# Mutating a nanobody against an endonuclease domain-containing protein

The target was an endonuclease domain-containing protein from Robiginitomaculum antarcticum, possibly a single domain of it, and the binder was a 113-residue nanobody. Every structure and every effect on binding described here was computed, and none was measured.

Target sequence: MDRVSFARQLRKSQSDAETIFWQKIRSRRFCRLKFKRQVPIDKYIADFVCEHEKLIIELDGHQHNENIAYDDARTEIMQRYDYRIWRIRNEDIYDDVDQVLYDMKQFLGQK

Starting nanobody: DVQLVESGGGLVQPGGSLRLSCAASESISRFDNLAWYRQGPGEQRELVAVIADGDRTSYADSVKGRFTISRDNAKNMVYLLMSNLRPEDTAVYYCNRLSSRPWGQGTQVTVSS

Co-folded model of the target and the binder:
Amino acid sequence: MDRVSFARQLRKSQSDAETIFWQKIRSRRFCRLKFKRQVPIDKYIADFVCEHEKLIIELDGHQHNENIAYDDARTEIMQRYDYRIWRIRNEDIYDDVDQVLYDMKQFLGQK
Amino acid sequence: DVQLVESGGGLVQPGGSLRLSCAASESISRFDNLAWYRQGPGEQRELVAVIADGDRTSYADSVKGRFTISRDNAKNMVYLLMSNLRPEDTAVYYCNRLSSRPWGQGTQVTVSS
Repeated sequence: MDRVSFARQLRKSQSDAETIFWQKIRSRRFCRLKFKRQVPIDKYIADFVCEHEKLIIELDGHQHNENIAYDDARTEIMQRYDYRIWRIRNEDIYDDVDQVLYDMKQFLGQK
Repeated sequence: DVQLVESGGGLVQPGGSLRLSCAASESISRFDNLAWYRQGPGEQRELVAVIADGDRTSYADSVKGRFTISRDNAKNMVYLLMSNLRPEDTAVYYCNRLSSRPWGQGTQVTVSS
């Protein structure tokens, strides 16, 4: 597989995870919370935001190598705007999105 | 490939205490959500405790006030301090990133007189 095909496959995989997750949370389907997608926060774009709960949900398509430091720096900036950050791996969404939602519900509902 | 290995389980009398440990094979982000789950005999796996975002913690109702999750980022360790243990806490306990697979071997906690 050449690098262009590999890169395209990764972008599609990330987009698919976002699509799967959005279908579960849109239209107040998750805990009656209103989420928006692709929301500007400072110089970054947050994947999903529930403003009422000051909650950002970030889907992470990369797990190894350098992405940890970049993602942590990005998260620190968003926290300065008083947001809670829930990071979810794309792999976990592919494996069992209902488990992801179940775990989120159990602890986010205790605000 | 990050591995999380549980230890510290054992046999304890009701009312007793145990501290479970979870060692990560490499550094993990302080913003990753880390969790303890448990699975009792013939039961579904249950989320017990989460430590996340700025070291905020959350607990299942069944363990609130008795269990404490903590982390030591310098040592790549996650802990679960269990106090006032009851027979219904008998289970295999697992540590992982929240909602993630695969799961490790776990560590057995048995509360019995």

In the starting model, all three binding loops (CDR1, CDR2 and CDR3) gathered around the target strand R84 to I88 and its neighbouring helices. Binder N33 and L98 lay against target W86, and binder V50 and S58 against target F107. CDR1 also reached the target helix carrying D72 and Q79, while CDR3 hydrogen-bonded to target R89, D92 and D103. The nanobody framework took part too, with its Y37 and L47 meeting target D103.

Each mutant was compared with the parent sequence, meaning the best design up to that point.

## 1. R30S/V50P

Binder R30 in CDR1 formed a salt bridge with target E76, and binder V50 in CDR2 rested on target F107. Predicted affinity after R30S/V50P stood far below that of the parent sequence, which was kept.

The mutant could not be placed reliably on the target. Serine gives up the positive charge, and proline may have distorted the strand leading into CDR2, but the two effects could not be separated.

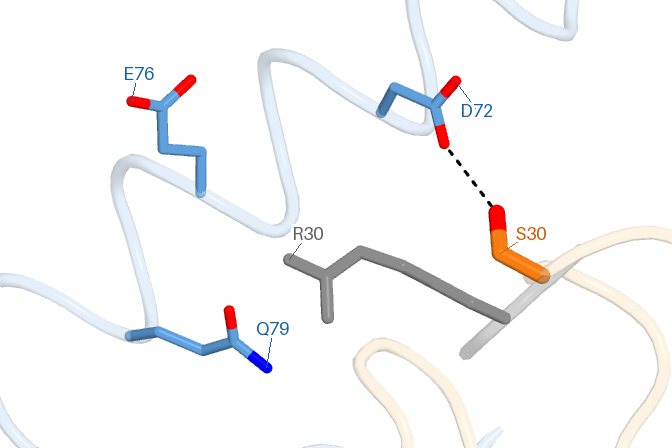
R30S is shown with target D72, E76 and Q79, the old side chain in gray, the new one in orange and the target residues in blue. Here and below, any dashes link polar atoms that lie close in one sampled model; the text goes by what most predictions agree on, which may be fewer bonds.

## 2. S100Y

In CDR3, S100 hydrogen-bonded to target R89 and D92. With S100Y, predicted affinity was severely compromised, and the mutation was dropped.

No dependable binding arrangement emerged. Tyrosine retains a hydroxyl but carries it on a large ring, which probably did not fit where serine had bridged two charged residues.

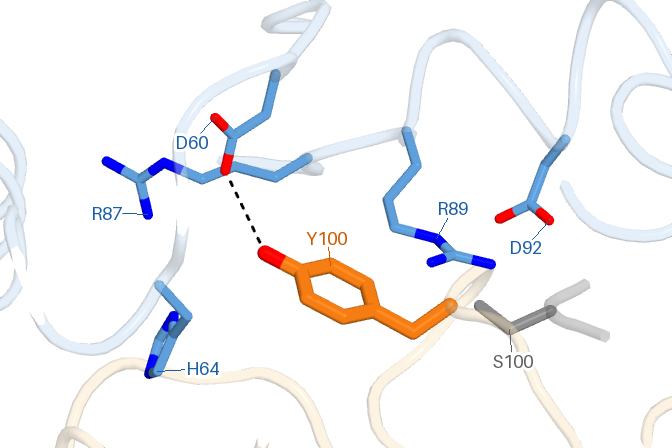
S100Y is shown with target D60, H64, R87, R89 and D92.

## 3. N33T/S58D

Binder N33 in CDR1 lay against target W86, and binder S58 in CDR2 against target F107. N33T/S58D was expected to raise affinity for the target, and this mutant became the parent sequence.

The nanobody shifted its position. Its T33 hydrogen-bonded to the backbone of target R87, while its D58 kept the contact with target F107 and added a salt bridge to target R84 and a hydrogen bond to target W86. Binder R30 paired with target D72, and binder F31 left target T75 and E76 for I68 and D71. An acid beside an arginine and a tryptophan NH was a plausible gain, although either mutation or the shift itself could have contributed.

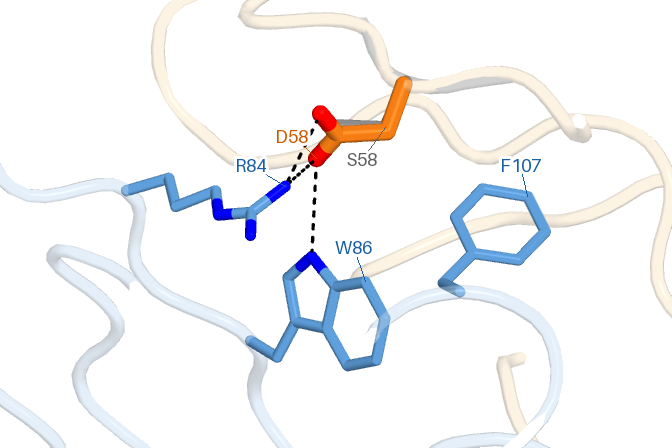
S58D is shown with target R84, W86 and F107, with the old binder laid onto the new pose.

## 4. A52G

A52 in CDR2 only grazed target I85. The prediction marked A52G as affinity-enhancing, and the mutation was carried forward.

Glycine made equally little contact, but its neighbours changed. Binder D53 settled against target I85 and formed a backbone-to-backbone hydrogen bond with it, and the backbone bond to target Q79 passed from binder D53 to G54. Removing the methyl group may have given the loop the room or flexibility to fit the target strand.

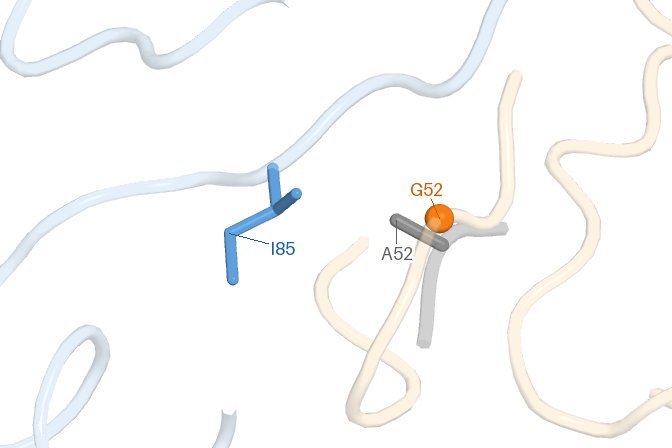
A52G is shown beside target I85.

## 5. D53V

D53 in CDR2 touched and hydrogen-bonded to target T75 and I85, and formed a salt bridge with target R87. Judged against the parent sequence, D53V conferred essentially no change in modelled binding, so aspartate stayed.

Valine preserved the packing and the backbone bond to target I85, and its backbone also bonded to target Q79. These contacts seemingly sufficed without the salt bridge.

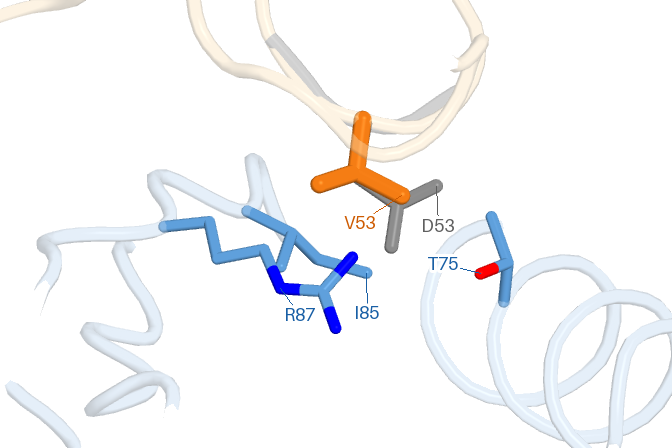
D53V is shown with target T75, I85 and R87.

## 6. F31Y/T33V

In CDR1, F31 lay against target I68, D71, D72 and R87, with a backbone hydrogen bond to the last, and binder T33 bonded to the backbone of that same arginine. Computed affinity after F31Y/T33V fell below that of the parent sequence, and neither mutation was kept.

Binder Y31 hydrogen-bonded to target D72 and the backbone of target I68, while binder V33 touched target W86 and R87. Both hydrogen bonds to target R87 were gone. Valine lacks threonine's hydroxyl, which offered one explanation, but the tyrosine could also have been responsible.

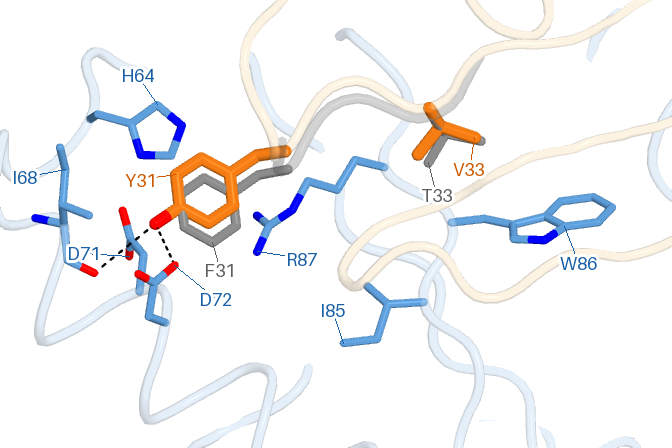
F31Y/T33V is shown with target H64, I68, D71, D72, I85, W86 and R87.

## 7. S100Q

Binder S100 still held its hydrogen bonds to target R89 and D92. Predicted affinity was compromised by S100Q, and serine was retained.

Glutamine bonded to target R89 but not D92. Two CDR2 backbone bonds also disappeared, although binder D1 gained a salt bridge to target R89. Together with S100Y, this suggested that the site needed a short polar side chain to engage both partners.

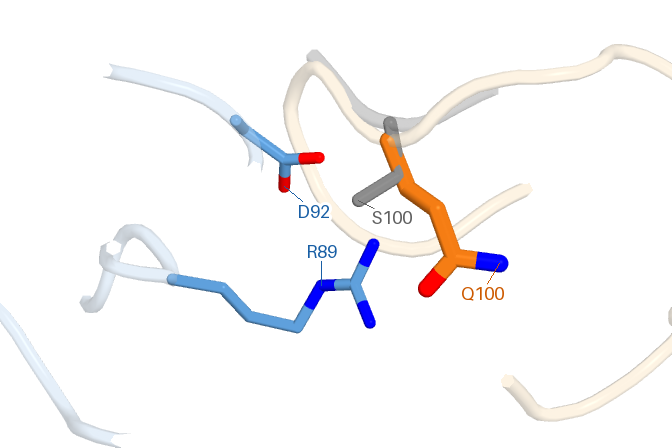
S100Q is shown with target R89 and D92.

## 8. R101L

R101 in CDR3 formed a salt bridge with D96 in a target loop. R101L was expected to lower affinity for the target and was set aside.

Leucine only brushed target R89 and D92. Binder F31 and D53 lost backbone hydrogen bonds, while new salt bridges joined binder R45 to target D103 and binder D53 to target R74. The likely cost was the removal of a positive charge facing an acidic loop.

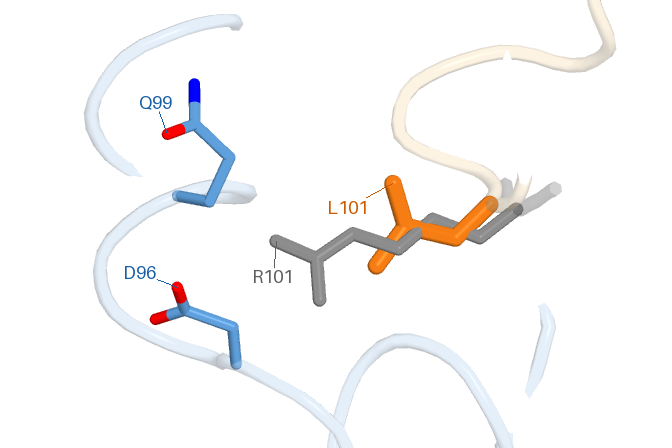
R101L is shown with target D96 and Q99.

## 9. G54E

G54 in CDR2 hydrogen-bonded through its backbone to target Q79. G54E was predicted to be about affinity-neutral, leaving the parent sequence in place.

Glutamate lay against target T75 and M78 and bonded to target Q79. However, binder R30 and F31 lost their contacts with target D72, so gains along one part of the helix may have been offset at another.

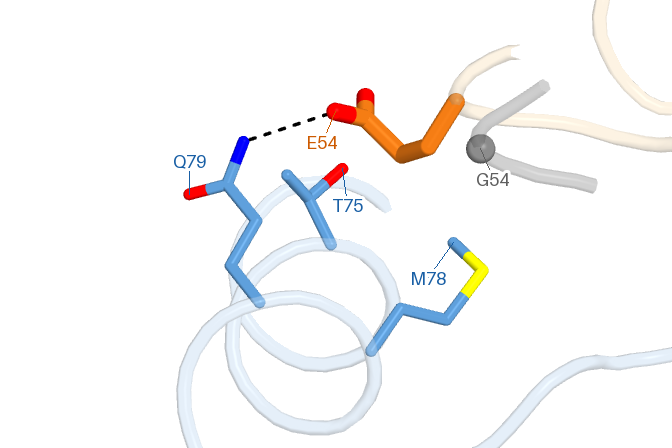
G54E is shown with target T75, M78 and Q79.

## 10. F31V

Binder F31 contacted target I68, D71, D72 and R87. Compared with the parent sequence, F31V made little difference to computed binding and was not adopted.

Valine still touched target D71 and R87 and kept the backbone hydrogen bond to the latter. The wider reach of the aromatic ring apparently added little on this largely charged surface.

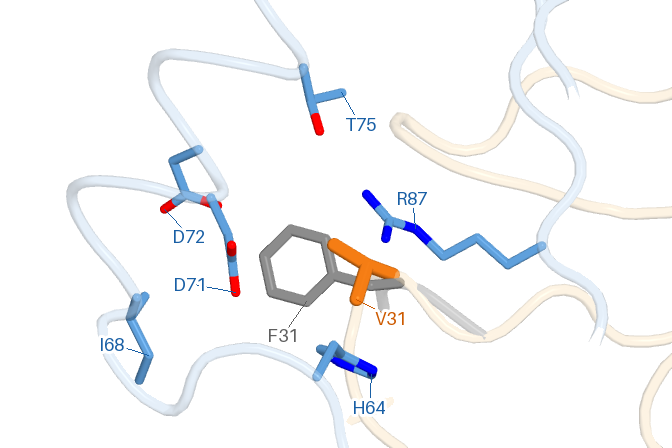
F31V is shown with target H64, I68, D71, D72, T75 and R87.

## 11. S29Q

S29 in CDR1 made only marginal contact with target N65. Predicted affinity after S29Q stood roughly level with that of the parent sequence, which was kept.

Glutamine found no lasting partner on the target, consistent with a tolerant position at the rim of the interface.

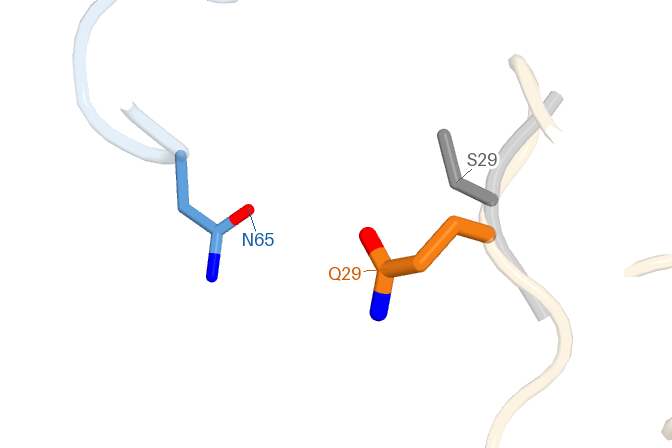
S29Q is shown near target N65.

## 12. L98R

L98 in CDR3 rested against target W86. Modelled affinity was badly compromised by L98R, and leucine stayed.

The mutant had no trustworthy placement from which to read contacts. A long, charged side chain was probably a poor substitute for a hydrophobic one against the tryptophan ring, particularly with target R87 and R89 nearby.

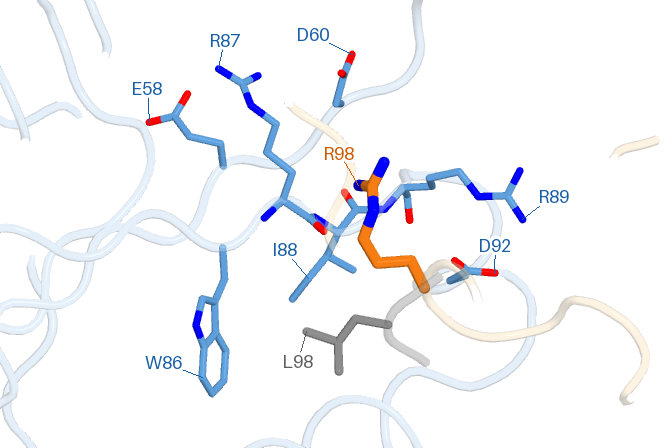
L98R is shown laid onto the earlier design's pose, with target E58, D60, W86, R87, I88, R89 and D92.

## 13. D32Y

D32 in CDR1 had paired with target R87 in the starting model, but by now it had no persistent target contact. D32Y was expected to raise affinity for the target, and it entered the parent sequence.

Tyrosine made no steady contact either. Elsewhere, binder D1 gained a salt bridge with target R89, and binder D53 settled against target R87 while trading its backbone bond to target I85 for one to Q79. Direct contacts did not explain the gain, though an indirect effect on loop shape was possible.

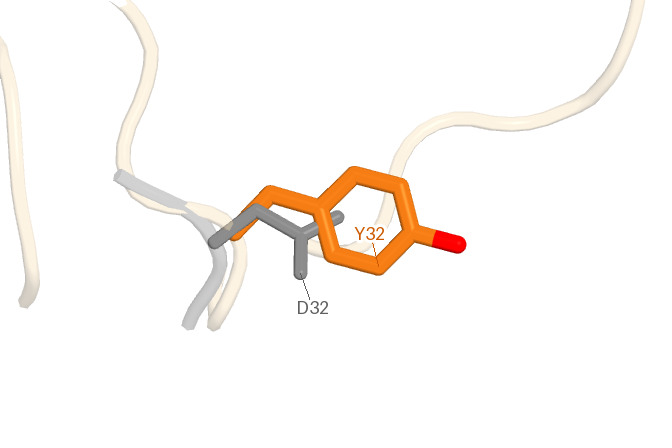
D32Y is shown alone, with no target residue close enough to be drawn.

## 14. D58Y

D58 in CDR2 touched target R84, W86 and F107, with a salt bridge to the first and a hydrogen bond to the second. The prediction marked D58Y as affinity-reducing, and aspartate was retained.

Tyrosine still lay against target R84 and F107 but made neither polar interaction, and binder V50 and A60 lost touch with target F107. The small acid probably suited this site both by pairing with the strand and by letting its neighbours pack closely.

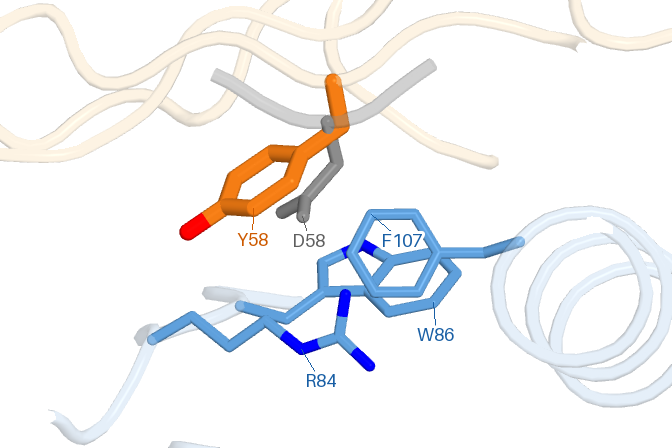
D58Y is shown with target R84, W86 and F107.

## 15. G52K/D53F

In CDR2, G52 skimmed target I85, while binder D53 engaged target T75, Q79, I85 and R87. Judged against the parent sequence, G52K/D53F conferred greatly diminished predicted binding, and the pair was discarded.

No reliable complex was obtained. The earlier tolerance of valine at binder position 53 made crowding by lysine at 52 a reasonable suspicion, but the bulky phenylalanine could not be excluded.

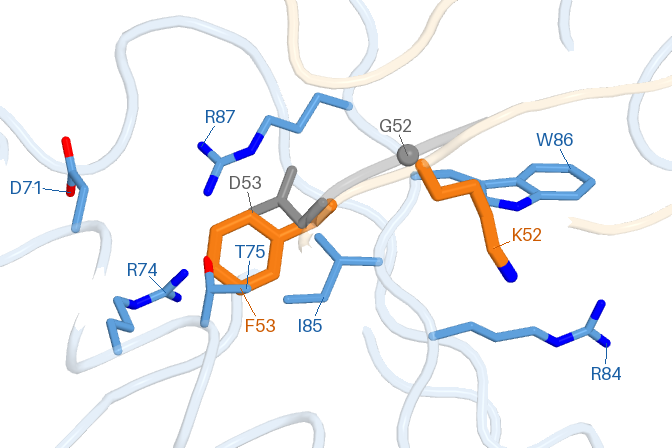
G52K/D53F is shown laid onto the earlier design's pose, with target D71, R74, T75 and R84 to R87.

## 16. G54D

In this parent sequence, binder G54 only lightly touched target T75 and Q79. Computed affinity was compromised by G54D, so glycine stayed.

Aspartate lay against target Q79, but binder F31 lost its backbone bond to target R87 and binder D53 its packing against target I85. Since glutamate had been tolerated in an earlier parent sequence, charge alone seemed an unlikely cause. The shorter acid may have fitted the loop less well.

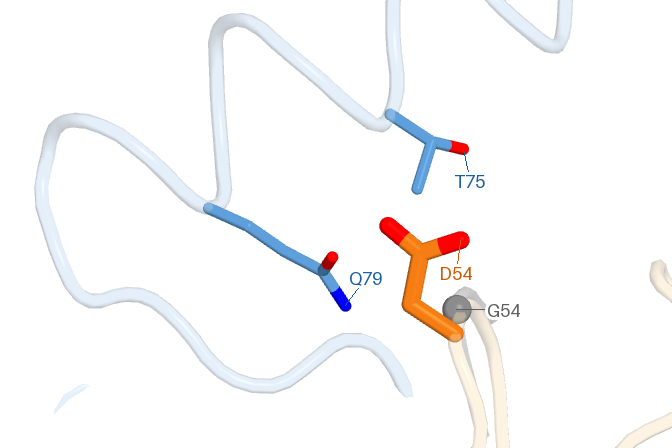
G54D is shown with target T75 and Q79.

## 17. G52Y

Binder G52, with no side chain, scarcely reached target I85. G52Y was expected to lower affinity sharply and was not carried forward.

Tyrosine contacted target R84 and W86, but binder T33 lost its packing against target R87, binder V50 its contact with target W86, and binder D53 its hydrogen bond to target T75. The ring probably wedged the surfaces apart, in keeping with the advantage of glycine over alanine.

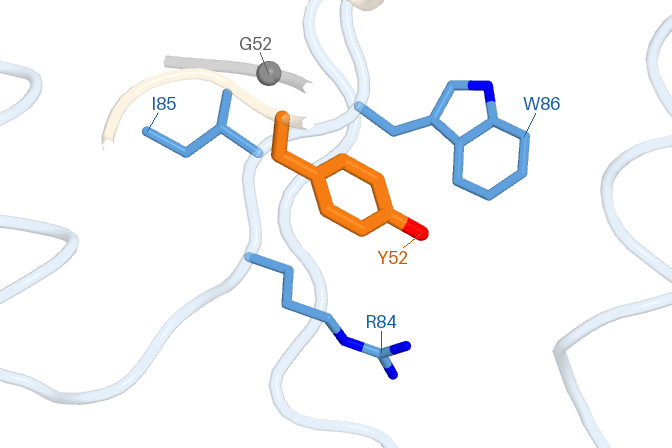
G52Y is shown with target R84, I85 and W86.

## 18. R101K

R101 in CDR3 lay against target D96 and formed a salt bridge with it. R101K was computed to be approximately affinity-neutral, and arginine remained.

Lysine formed salt bridges with both target D95 and D96. Set beside the leucine result, this suggested that positive charge mattered more than which side chain supplied it.

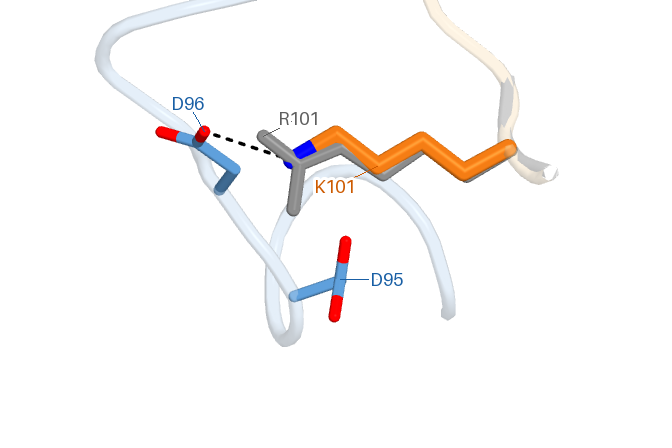
R101K is shown with target D95 and D96.

## The final design and what the target favored

The best design carried D32Y/N33T/A52G/S58D. Its predicted binding was far better than that of the starting nanobody, and its interface was modelled with confidence.

Final nanobody: DVQLVESGGGLVQPGGSLRLSCAASESISRFYTLAWYRQGPGEQRELVAVIGDGDRTDYADSVKGRFTISRDNAKNMVYLLMSNLRPEDTAVYYCNRLSSRPWGQGTQVTVSS

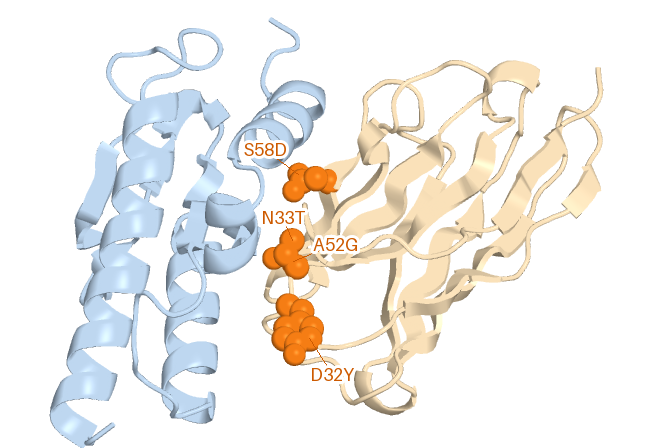
The whole final complex is shown with the target in pale blue, the binder in pale orange and the side chains that differ from the start as orange spheres.

The predictions favored a binder that fitted closely along the target strand R84 to I88. That meant glycine at binder position 52, hydrophobic leucine at 98 against target W86, and aspartate at 58 to pair with target R84 and W86. Binder T33 bonded to the strand's backbone and binder V50 covered target W86 and F107, although neither position was mutated alone. In CDR3, the preference was for a small serine at 100 to bridge target R89 and D92, and for arginine or lysine at 101 facing the acidic target loop. Tyrosine was favored over aspartate at binder position 32, for no reason evident from its contacts.

The binder tolerated glutamine at 29, valine at 31 or 53, and glutamate at 54. The predictions argued against aspartate at 54, tyrosine at 58 and leucine at 101, and against the pairs R30S/V50P and F31Y/T33V. Among single mutations, they most strongly disfavored a bulky ring at binder position 52 or 100 and arginine at 98.